# Mutating a minibinder against a bacterial cupin domain

A proline, followed by a serine, forms a short loop between two strands of the target, a bacterial cupin domain-containing protein. An 87-residue minibinder was modelled against this protein and given one or two mutations at a time. Each variant was made from, and compared with, the best design up to that point, called the reference.

Target sequence: MFHIIRPSIPDRRLLAIGLSLCVGAAAAADLDPKAISIKLPDQIKWVANPSGSETAVLVGDPSKPGLYVVLNKWKAHHNSKPHAHPHDRFITVLSGTWWVGTGSDYNPDDLKPVPAGSFVTHYGNEVHYDGAKDEDTILQIVGMGPATSTPAPKK

Starting binder sequence: MEEKRRELVREAVELQEEEAEAFGEDNPEEVKASLRESYERLLEDPDEVIYVAQIGPKGELVISVSPRTIEEAIERLKARREELRRA

Backbone model:
Amino acid sequence: MFHIIRPSIPDRRLLAIGLSLCVGAAAAADLDPKAISIKLPDQIKWVANPSGSETAVLVGDPSKPGLYVVLNKWKAHHNSKPHAHPHDRFITVLSGTWWVGTGSDYNPDDLKPVPAGSFVTHYGNEVHYDGAKDEDTILQIVGMGPATSTPAPKK
Amino acid sequence: MEEKRRELVREAVELQEEEAEAFGEDNPEEVKASLRESYERLLEDPDEVIYVAQIGPKGELVISVSPRTIEEAIERLKARREELRRA
């Protein structure tokens, strides 16, 4: 998942612009890059999924064993159907209101609101469904890969 | 080179649109528009990687969020399409 950002070739005008950014980025410029890695909001790369969500990978590789950290965005009026993951997922609602349901009986009118700032554990192999209603919702998700989503069995 | 990349992106979008239909999203046209918009960014940044969601042979959603080249993503999506056709 590594993109090398190679914005432009430097010249004196770009150096002057860089110095202006140093006022806002002075703390980041003084930091040891071997000790800290920073992604600003505009540096986060979102990729759309066929499920109607978008994903940005921050740490690791969710398709492989090991720790991952991703952001997930539900566009307004999109939600998943009942499904489960093999491992616990630790979720913080960063913005918007996240709407959740549990169990294999899909009842989108009975979703429960989980506001920004909430912390949620989705336990492994337990069935749930989730999404957004009137506003986009951004989640941070931490877990152990591989991350898969298995639909609940059809009755 | 640029034309080939453009064709690969178009093919990747089409395959992802098929996954969206198979997923059963209530608003597939909005999802398809979002997929096209997201993949068009790959034409702007040739180092951009793709994350792929697929429907597995047992109806499970297999979300690959690993970095992939467009070529690798297309290979995975084509293999997935073959699996769906056999089911």

All structures and outcomes here were computed, so each verdict reflects a predicted interface and not a measurement. The starting binder could not be placed on the target with any confidence.

## Variant 1: F23Y and A53Q

Predicted binding was greatly improved by F23Y and A53Q together. The binder now took up a defined position. Y23, in its first helix, rested against target S51, while Q53, in a loop, lay against target N49 and hydrogen-bonded to it through its own backbone.

The new residues thus met the target on either side of P50. Tyrosine adds a hydroxyl to the phenylalanine ring, and glutamine offers reach and an amide that alanine lacks. Both plausibly suited this small polar patch, although their contributions were not separated. The variant became the reference.

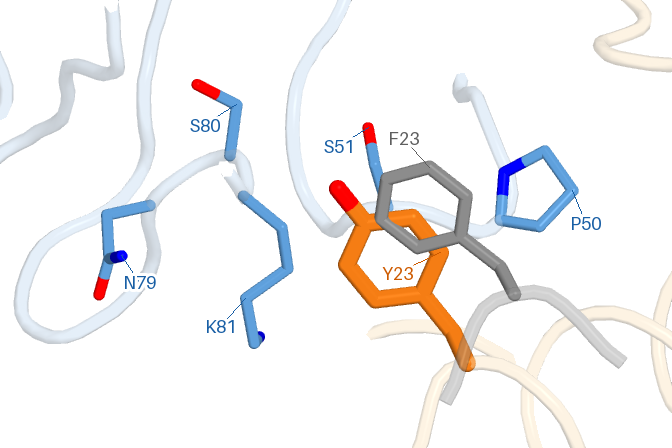
Binder mutation F23Y near target P50, S51, N79, S80 and K81, with the old side chain in gray, the new one in orange and target residues in blue. Each close-up shows one of several predicted models, with close polar atoms joined by dashes; the text goes by what most predictions agree on, which may be fewer bonds.

## Variant 2: E25Y and Q53A

The combination of E25Y and Q53A was predicted to be highly deleterious, and the binder no longer had a reliable placement. In the reference, binder loop residue E25 had only grazed target N79 and K81. Tyrosine put a bulky ring there and removed a negative charge near the lysine.

Q53A reversed one of the preceding mutations and took away the side chain that had lain against target N49. The result fitted a useful role for that glutamine, but E25Y could also have been responsible. Neither mutation was kept.

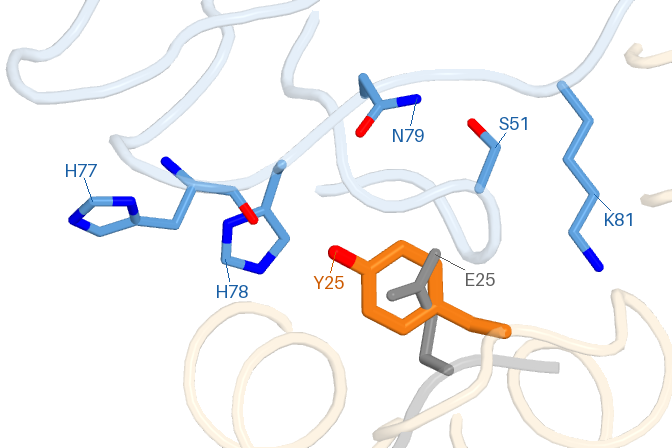
Binder mutation E25Y with target S51, H77, H78, N79 and K81.

## Variant 3: I55V

With I55V alone, predicted binding was weaker. This binder loop position made no consistent contact with the target as either isoleucine or valine, yet removing one methyl group altered contacts elsewhere. Binder S38 moved from target V47 to A48, binder I50 left V47, and the backbone of binder Q53 lost its hydrogen bond to target N49.

New packing of binder E48 on target K45, and of binder Q53 on target P50, did not compensate. The effect appeared to be indirect, perhaps through the shape of the loop. I55 was retained.

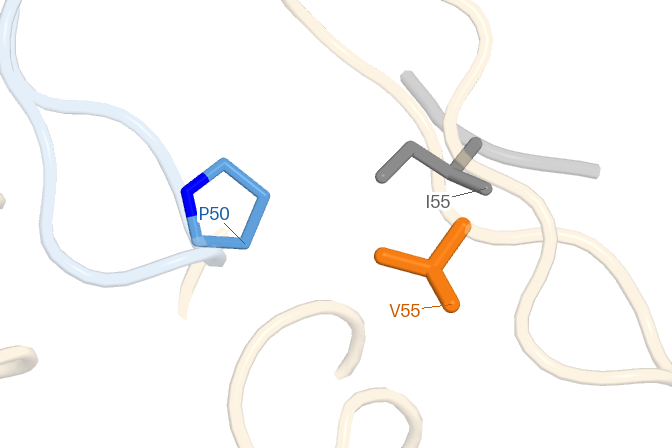
Binder mutation I55V, shown with target P50.

## Variant 4: Q16R and E19Q

Q16R and E19Q, both in the binder's first helix, had a strongly negative predicted effect. Q16 had made only marginal contact with target P50, whereas the longer arginine lay against the proline and hydrogen-bonded to the backbone of target A48. Binder residue 19 stayed on P50 as either glutamate or glutamine.

Farther away, binder E48, I63 and V65 gained packing, but binder L35 came off target P50. Two hydrogen bonds also disappeared, from binder Q53 to target N49 and between the backbones of binder E60 and target S149. Making room for arginine at the proline may have displaced better contacts. The reference was left as it was.

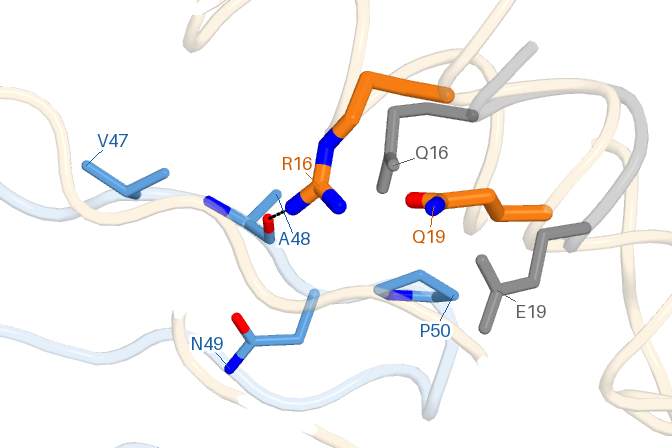
Binder mutations Q16R and E19Q beside target V47, A48, N49 and P50.

## Variant 5: E19Q and L61P

Pairing E19Q with L61P left predicted binding essentially unchanged, although the binder shifted on the target. Q19 kept the contact that E19 had made with target P50. In a binder loop, L61 had just brushed target A147, and its proline replacement lay against target H83 instead.

In the shifted pose, binder Q16 packed against target P50, binder Y23 hydrogen-bonded to the backbone of target N79, and binder D45 formed a salt bridge with target K45. The hydrogen bonds to target N49 and S149 were lost again. Since E19Q was tolerated here, Q16R seemed the likelier problem in variant 4, though the different pose weakened that inference. Neither mutation was carried forward from this variant.

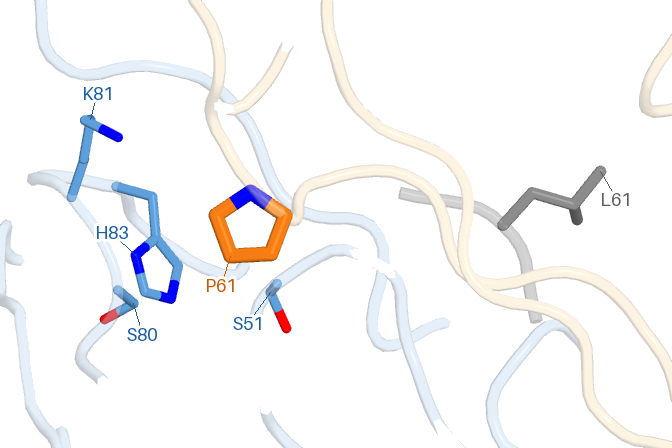
Binder mutation L61P, with the old binder laid onto the new pose and target S51, S80, K81 and H83 drawn.

## Variant 6: A20S and Y51F

A20S with Y51F was predicted to be severely damaging, leaving no trustworthy model of the complex. In the reference, binder A20 had sat against target P50, and Y51, in the binder's first strand, had covered target V57 and D61.

Each mutation amounted to a single hydroxyl. Serine added one beside the nonpolar proline ring, and it also favors helices less than alanine does. Phenylalanine removed one that could have donated a hydrogen bond to the target aspartate. Either change could explain the loss, and both were discarded.

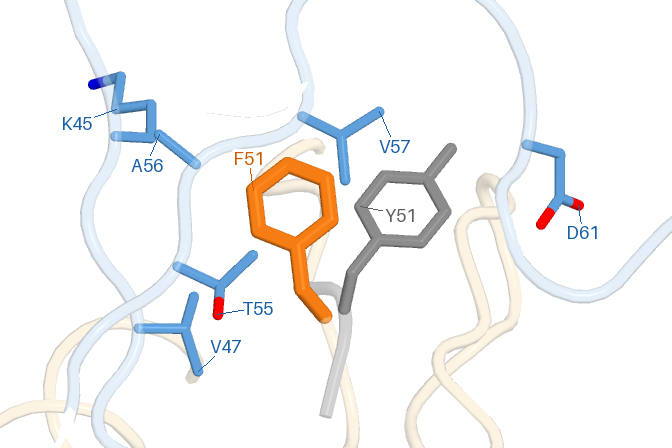
Binder mutation Y51F among target K45, V47, T55, A56, V57 and D61.

## Variant 7: A20I and R41E

Predicted binding was sharply reduced by A20I and R41E. Isoleucine still touched target P50, as alanine had. The clearer change was in the binder's second helix, where R41 had hydrogen-bonded to the backbone of target W46 and E41 scarcely reached target K45.

Arginine can donate hydrogen bonds to a backbone carbonyl and glutamate cannot, so an opposite charge near the lysine may have been a poor exchange. The branched isoleucine could also have pushed the first helix outward. The hydrogen bonds from binder S34 to target K75 and from binder Q53 to target N49 were lost, as was the packing of binder I50 on target V47. The reference kept A20 and R41.

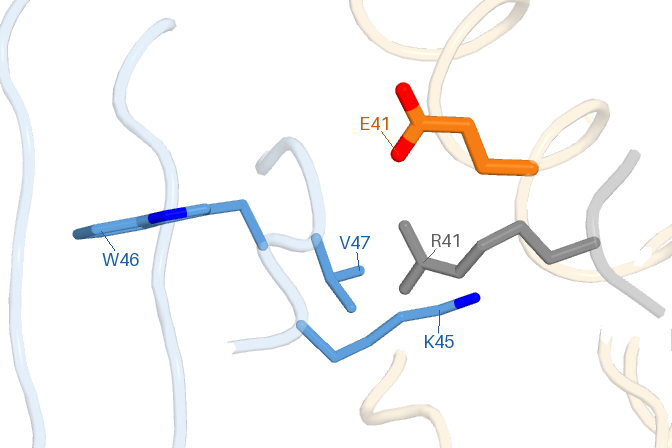
Binder mutation R41E next to target K45, W46 and V47.

## Variant 8: A12L

The single mutation A12L was predicted to be beneficial. Neither alanine nor leucine at this position in the binder's first helix made a lasting contact with the target, so the contacts did not explain the gain. The larger hydrophobic side chain may have improved packing within the binder.

The backbone hydrogen bond from binder Q53 to target N49 disappeared here too, which suggested that its loss alone had not accounted for the earlier setbacks. This variant became the reference.

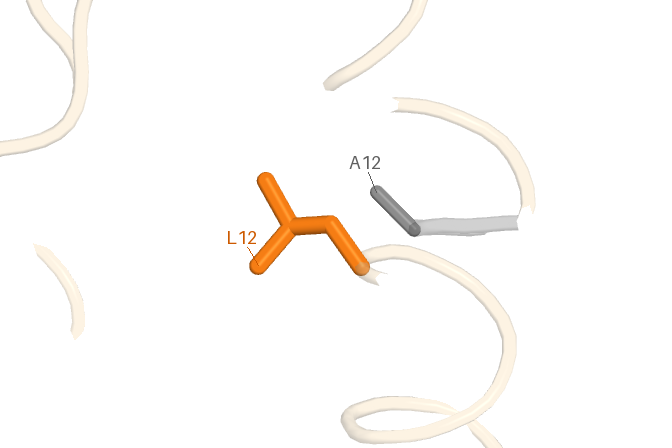
Binder mutation A12L, with no target residue close enough to be drawn.

## Variant 9: D26K and L35R

For D26K with L35R, the predicted effect was large and negative, and the binder's position became uncertain. Binder loop residue D26 had no regular partner on the target, whereas L35, in the second helix, had lain across target A48, N49 and P50.

That stretch offers no acidic side chain to pair with an arginine, making L35R the more obvious suspect. The charge reversal at position 26 could have contributed as well. Both mutations were dropped.

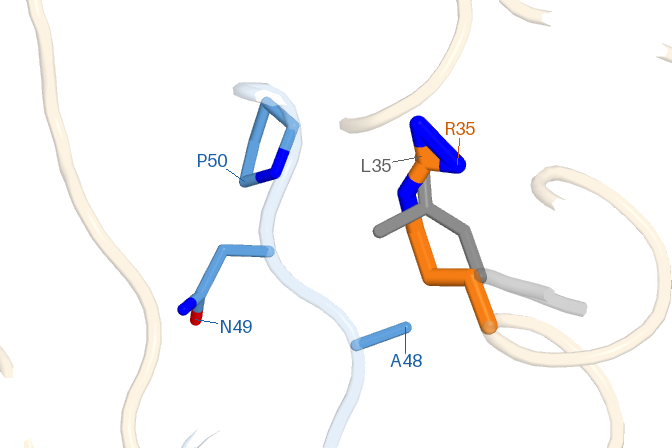
Binder mutation L35R with target A48, N49 and P50.

## Variant 10: Q54L and L61P

Predicted binding was stronger with Q54L and L61P. Binder loop residue 54 had no persistent target contact before or after. L61 had none in the reference either, but P61 settled against target P146. Proline restricts the backbone and presents a compact nonpolar ring, which may have suited the target's own proline.

Binder E60 gave up its packing and backbone hydrogen bond with target S149. In exchange, binder E30 hydrogen-bonded to target H78, binder Y39 met target V47, and binder Y51 hydrogen-bonded to target D61. L61P had been part of a neutral pair in variant 5, so any benefit from it may have depended on the surrounding sequence, and an indirect effect of Q54L was also possible. Both mutations entered the reference.

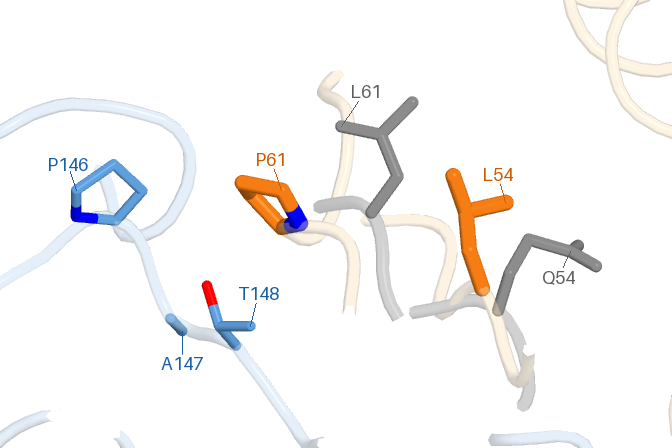
Binder mutations L61P and Q54L, shown with target P146, A147 and T148.

## Variant 11: A20W and G24W

Introducing two tryptophans, A20W and G24W, was predicted to be very deleterious. No dependable pose remained. Binder A20 had fitted against target P50, and G24, in the loop after the first helix, had hydrogen-bonded through its backbone to target K81.

Both contacts involved a close approach that a large indole ring would probably obstruct, and glycine also permits backbone angles that tryptophan disfavors. Serine, isoleucine and tryptophan at position 20 had now all accompanied large losses, though always alongside another mutation. The variant was set aside.

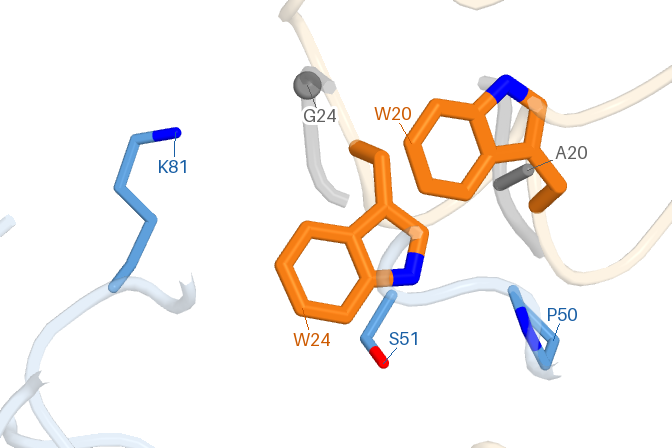
Binder mutations A20W and G24W near target P50, S51 and K81.

## Variant 12: S34T and Y39R

S34T and Y39R, in the binder's second helix, made predicted binding much weaker. Residue 34 only skimmed target A48, E54 and K75, whether serine or threonine. At position 39, the tyrosine's packing on target V47 gave way to a hydrogen bond from arginine to the backbone of target A48.

The binder also lost the bond from Y51 to target D61, and its P61 and V62 came off target P146 and P62, respectively. An aromatic ring probably suited the hydrophobic valine better than a charged group did, although S34T was not ruled out. Neither mutation was adopted.

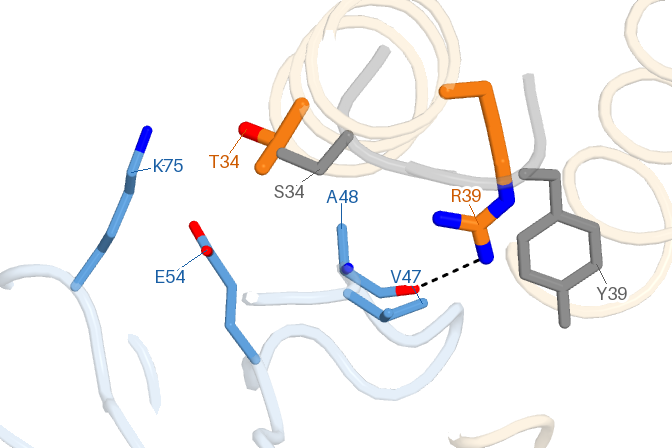
Binder mutations S34T and Y39R with target V47, A48, E54 and K75.

## Variant 13: L35Y

On its own, L35Y was predicted to be highly damaging. Binder L35 had nestled against target A48 and N49, and with tyrosine there the complex could no longer be modelled with confidence.

This variant isolated position 35 as sensitive. Tyrosine and the earlier arginine are both larger and more polar than leucine, so the simplest reading was a tight space suited to a medium-sized aliphatic side chain. L35 stayed in the reference.

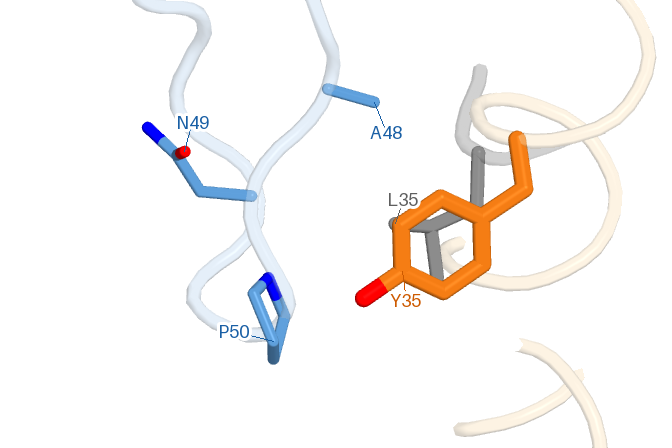
Binder mutation L35Y beside target A48, N49 and P50.

## Variant 14: Y23Q and I63N

A large reduction in predicted binding followed Y23Q and I63N. Binder Y23 had spanned two target loops, lying against S51 and K81 and hydrogen-bonding to the K81 backbone. Glutamine touched target P50 instead. Residue 63, in the binder's second strand, remained at the fringe of target S63.

The contacts of binder E30, Y39 and Y51 were also affected, with the hydrogen bonds to target H78 and D61 and the Y39 packing on target V47 lost. Removing the bridging ring seemed the likelier cause, but asparagine could also have destabilized the strand. The reference was not changed.

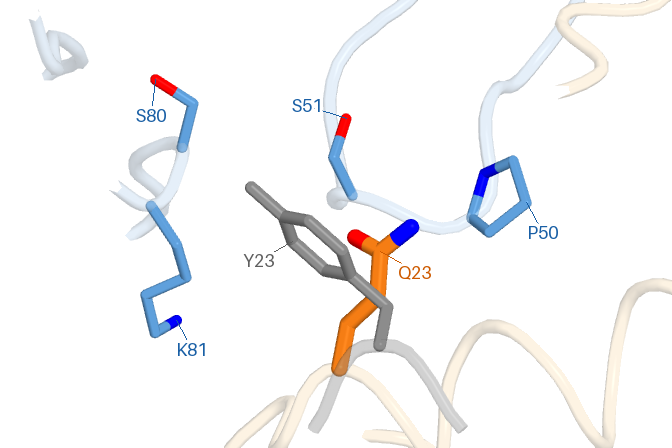
Binder mutation Y23Q with target P50, S51, S80 and K81.

## Variant 15: Y51K

The predicted effect of Y51K was strongly negative. Binder Y51 had packed against target V57, D61, P62 and S63 while hydrogen-bonding to D61. Lysine formed a salt bridge with D61 but reproduced none of that packing. Binder Y39 also left target V47, and binder Q53 left target N49 and P50.

Charge pairing apparently could not replace a broad ring with a polar tip. That reading also fitted the loss seen in the variant containing Y51F. Tyrosine was retained.

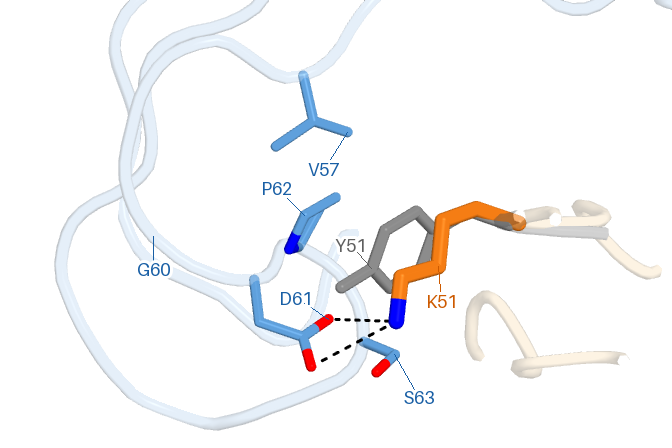
Binder mutation Y51K among target V57, G60, D61, P62 and S63.

## The resulting design

Variant 10 was the best design overall. It carried A12L, F23Y, A53Q, Q54L and L61P, its interface was modelled with confidence, and its predicted binding was far stronger than that of the starting binder.

Final binder sequence: MEEKRRELVRELVELQEEEAEAYGEDNPEEVKASLRESYERLLEDPDEVIYVQLIGPKGEPVISVSPRTIEEAIERLKARREELRRA

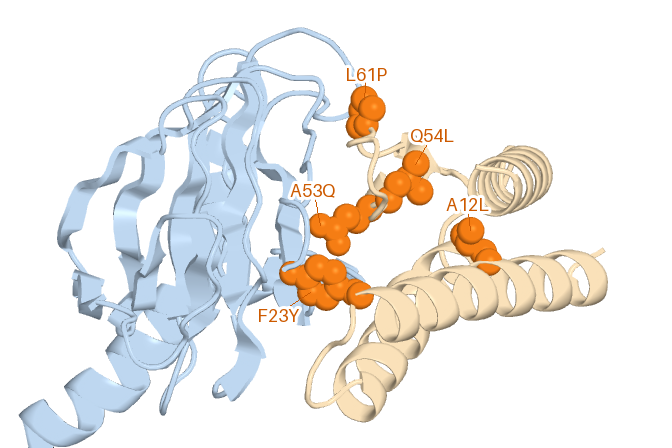
The whole final complex, with the target in pale blue, the binder in pale orange and side chains that differ from the start as orange spheres.

## What the predictions favored

The predictions favored a binder that closely surrounded the target's P50 and S51 loop. Binder E19, A20, V31, Q53 and I55 all lay against the proline in the final model, and Q53 also hydrogen-bonded to S51. A small side chain appeared preferable at binder position 20, and isoleucine did better than valine at 55. A tyrosine at binder position 23 linked target S51 to K81, with hydrogen bonds nearby from binder G24 to K81 and from binder E25 and E30 to target H78.

Along target K45 to N49, the favored binder offered leucine at 35, nonpolar surface from Y39 and I50 over target V47, and hydrogen bond donors at S38 and R41 for the target backbone. Binder E48 paired with target K45. The patch around target V57 and D61 was best served by tyrosine at binder position 51. Binder P61 and V62 extended the interface to target P146 and A147 through compact nonpolar side chains and a backbone hydrogen bond.

The clearest things to avoid, from single mutations, were tyrosine at binder position 35, lysine at 51 and, less severely, valine at 55. Paired mutations also argued, with less certainty, against bulk at binder positions 20 and 24, an acid at 41, and loss of the rings at 23 and 39. Arginine or lysine at binder positions 16, 39 and 51 each gained a polar contact in a variant whose predicted binding was much weaker, so the predictions favored preserving close packing over adding an isolated hydrogen bond or salt bridge.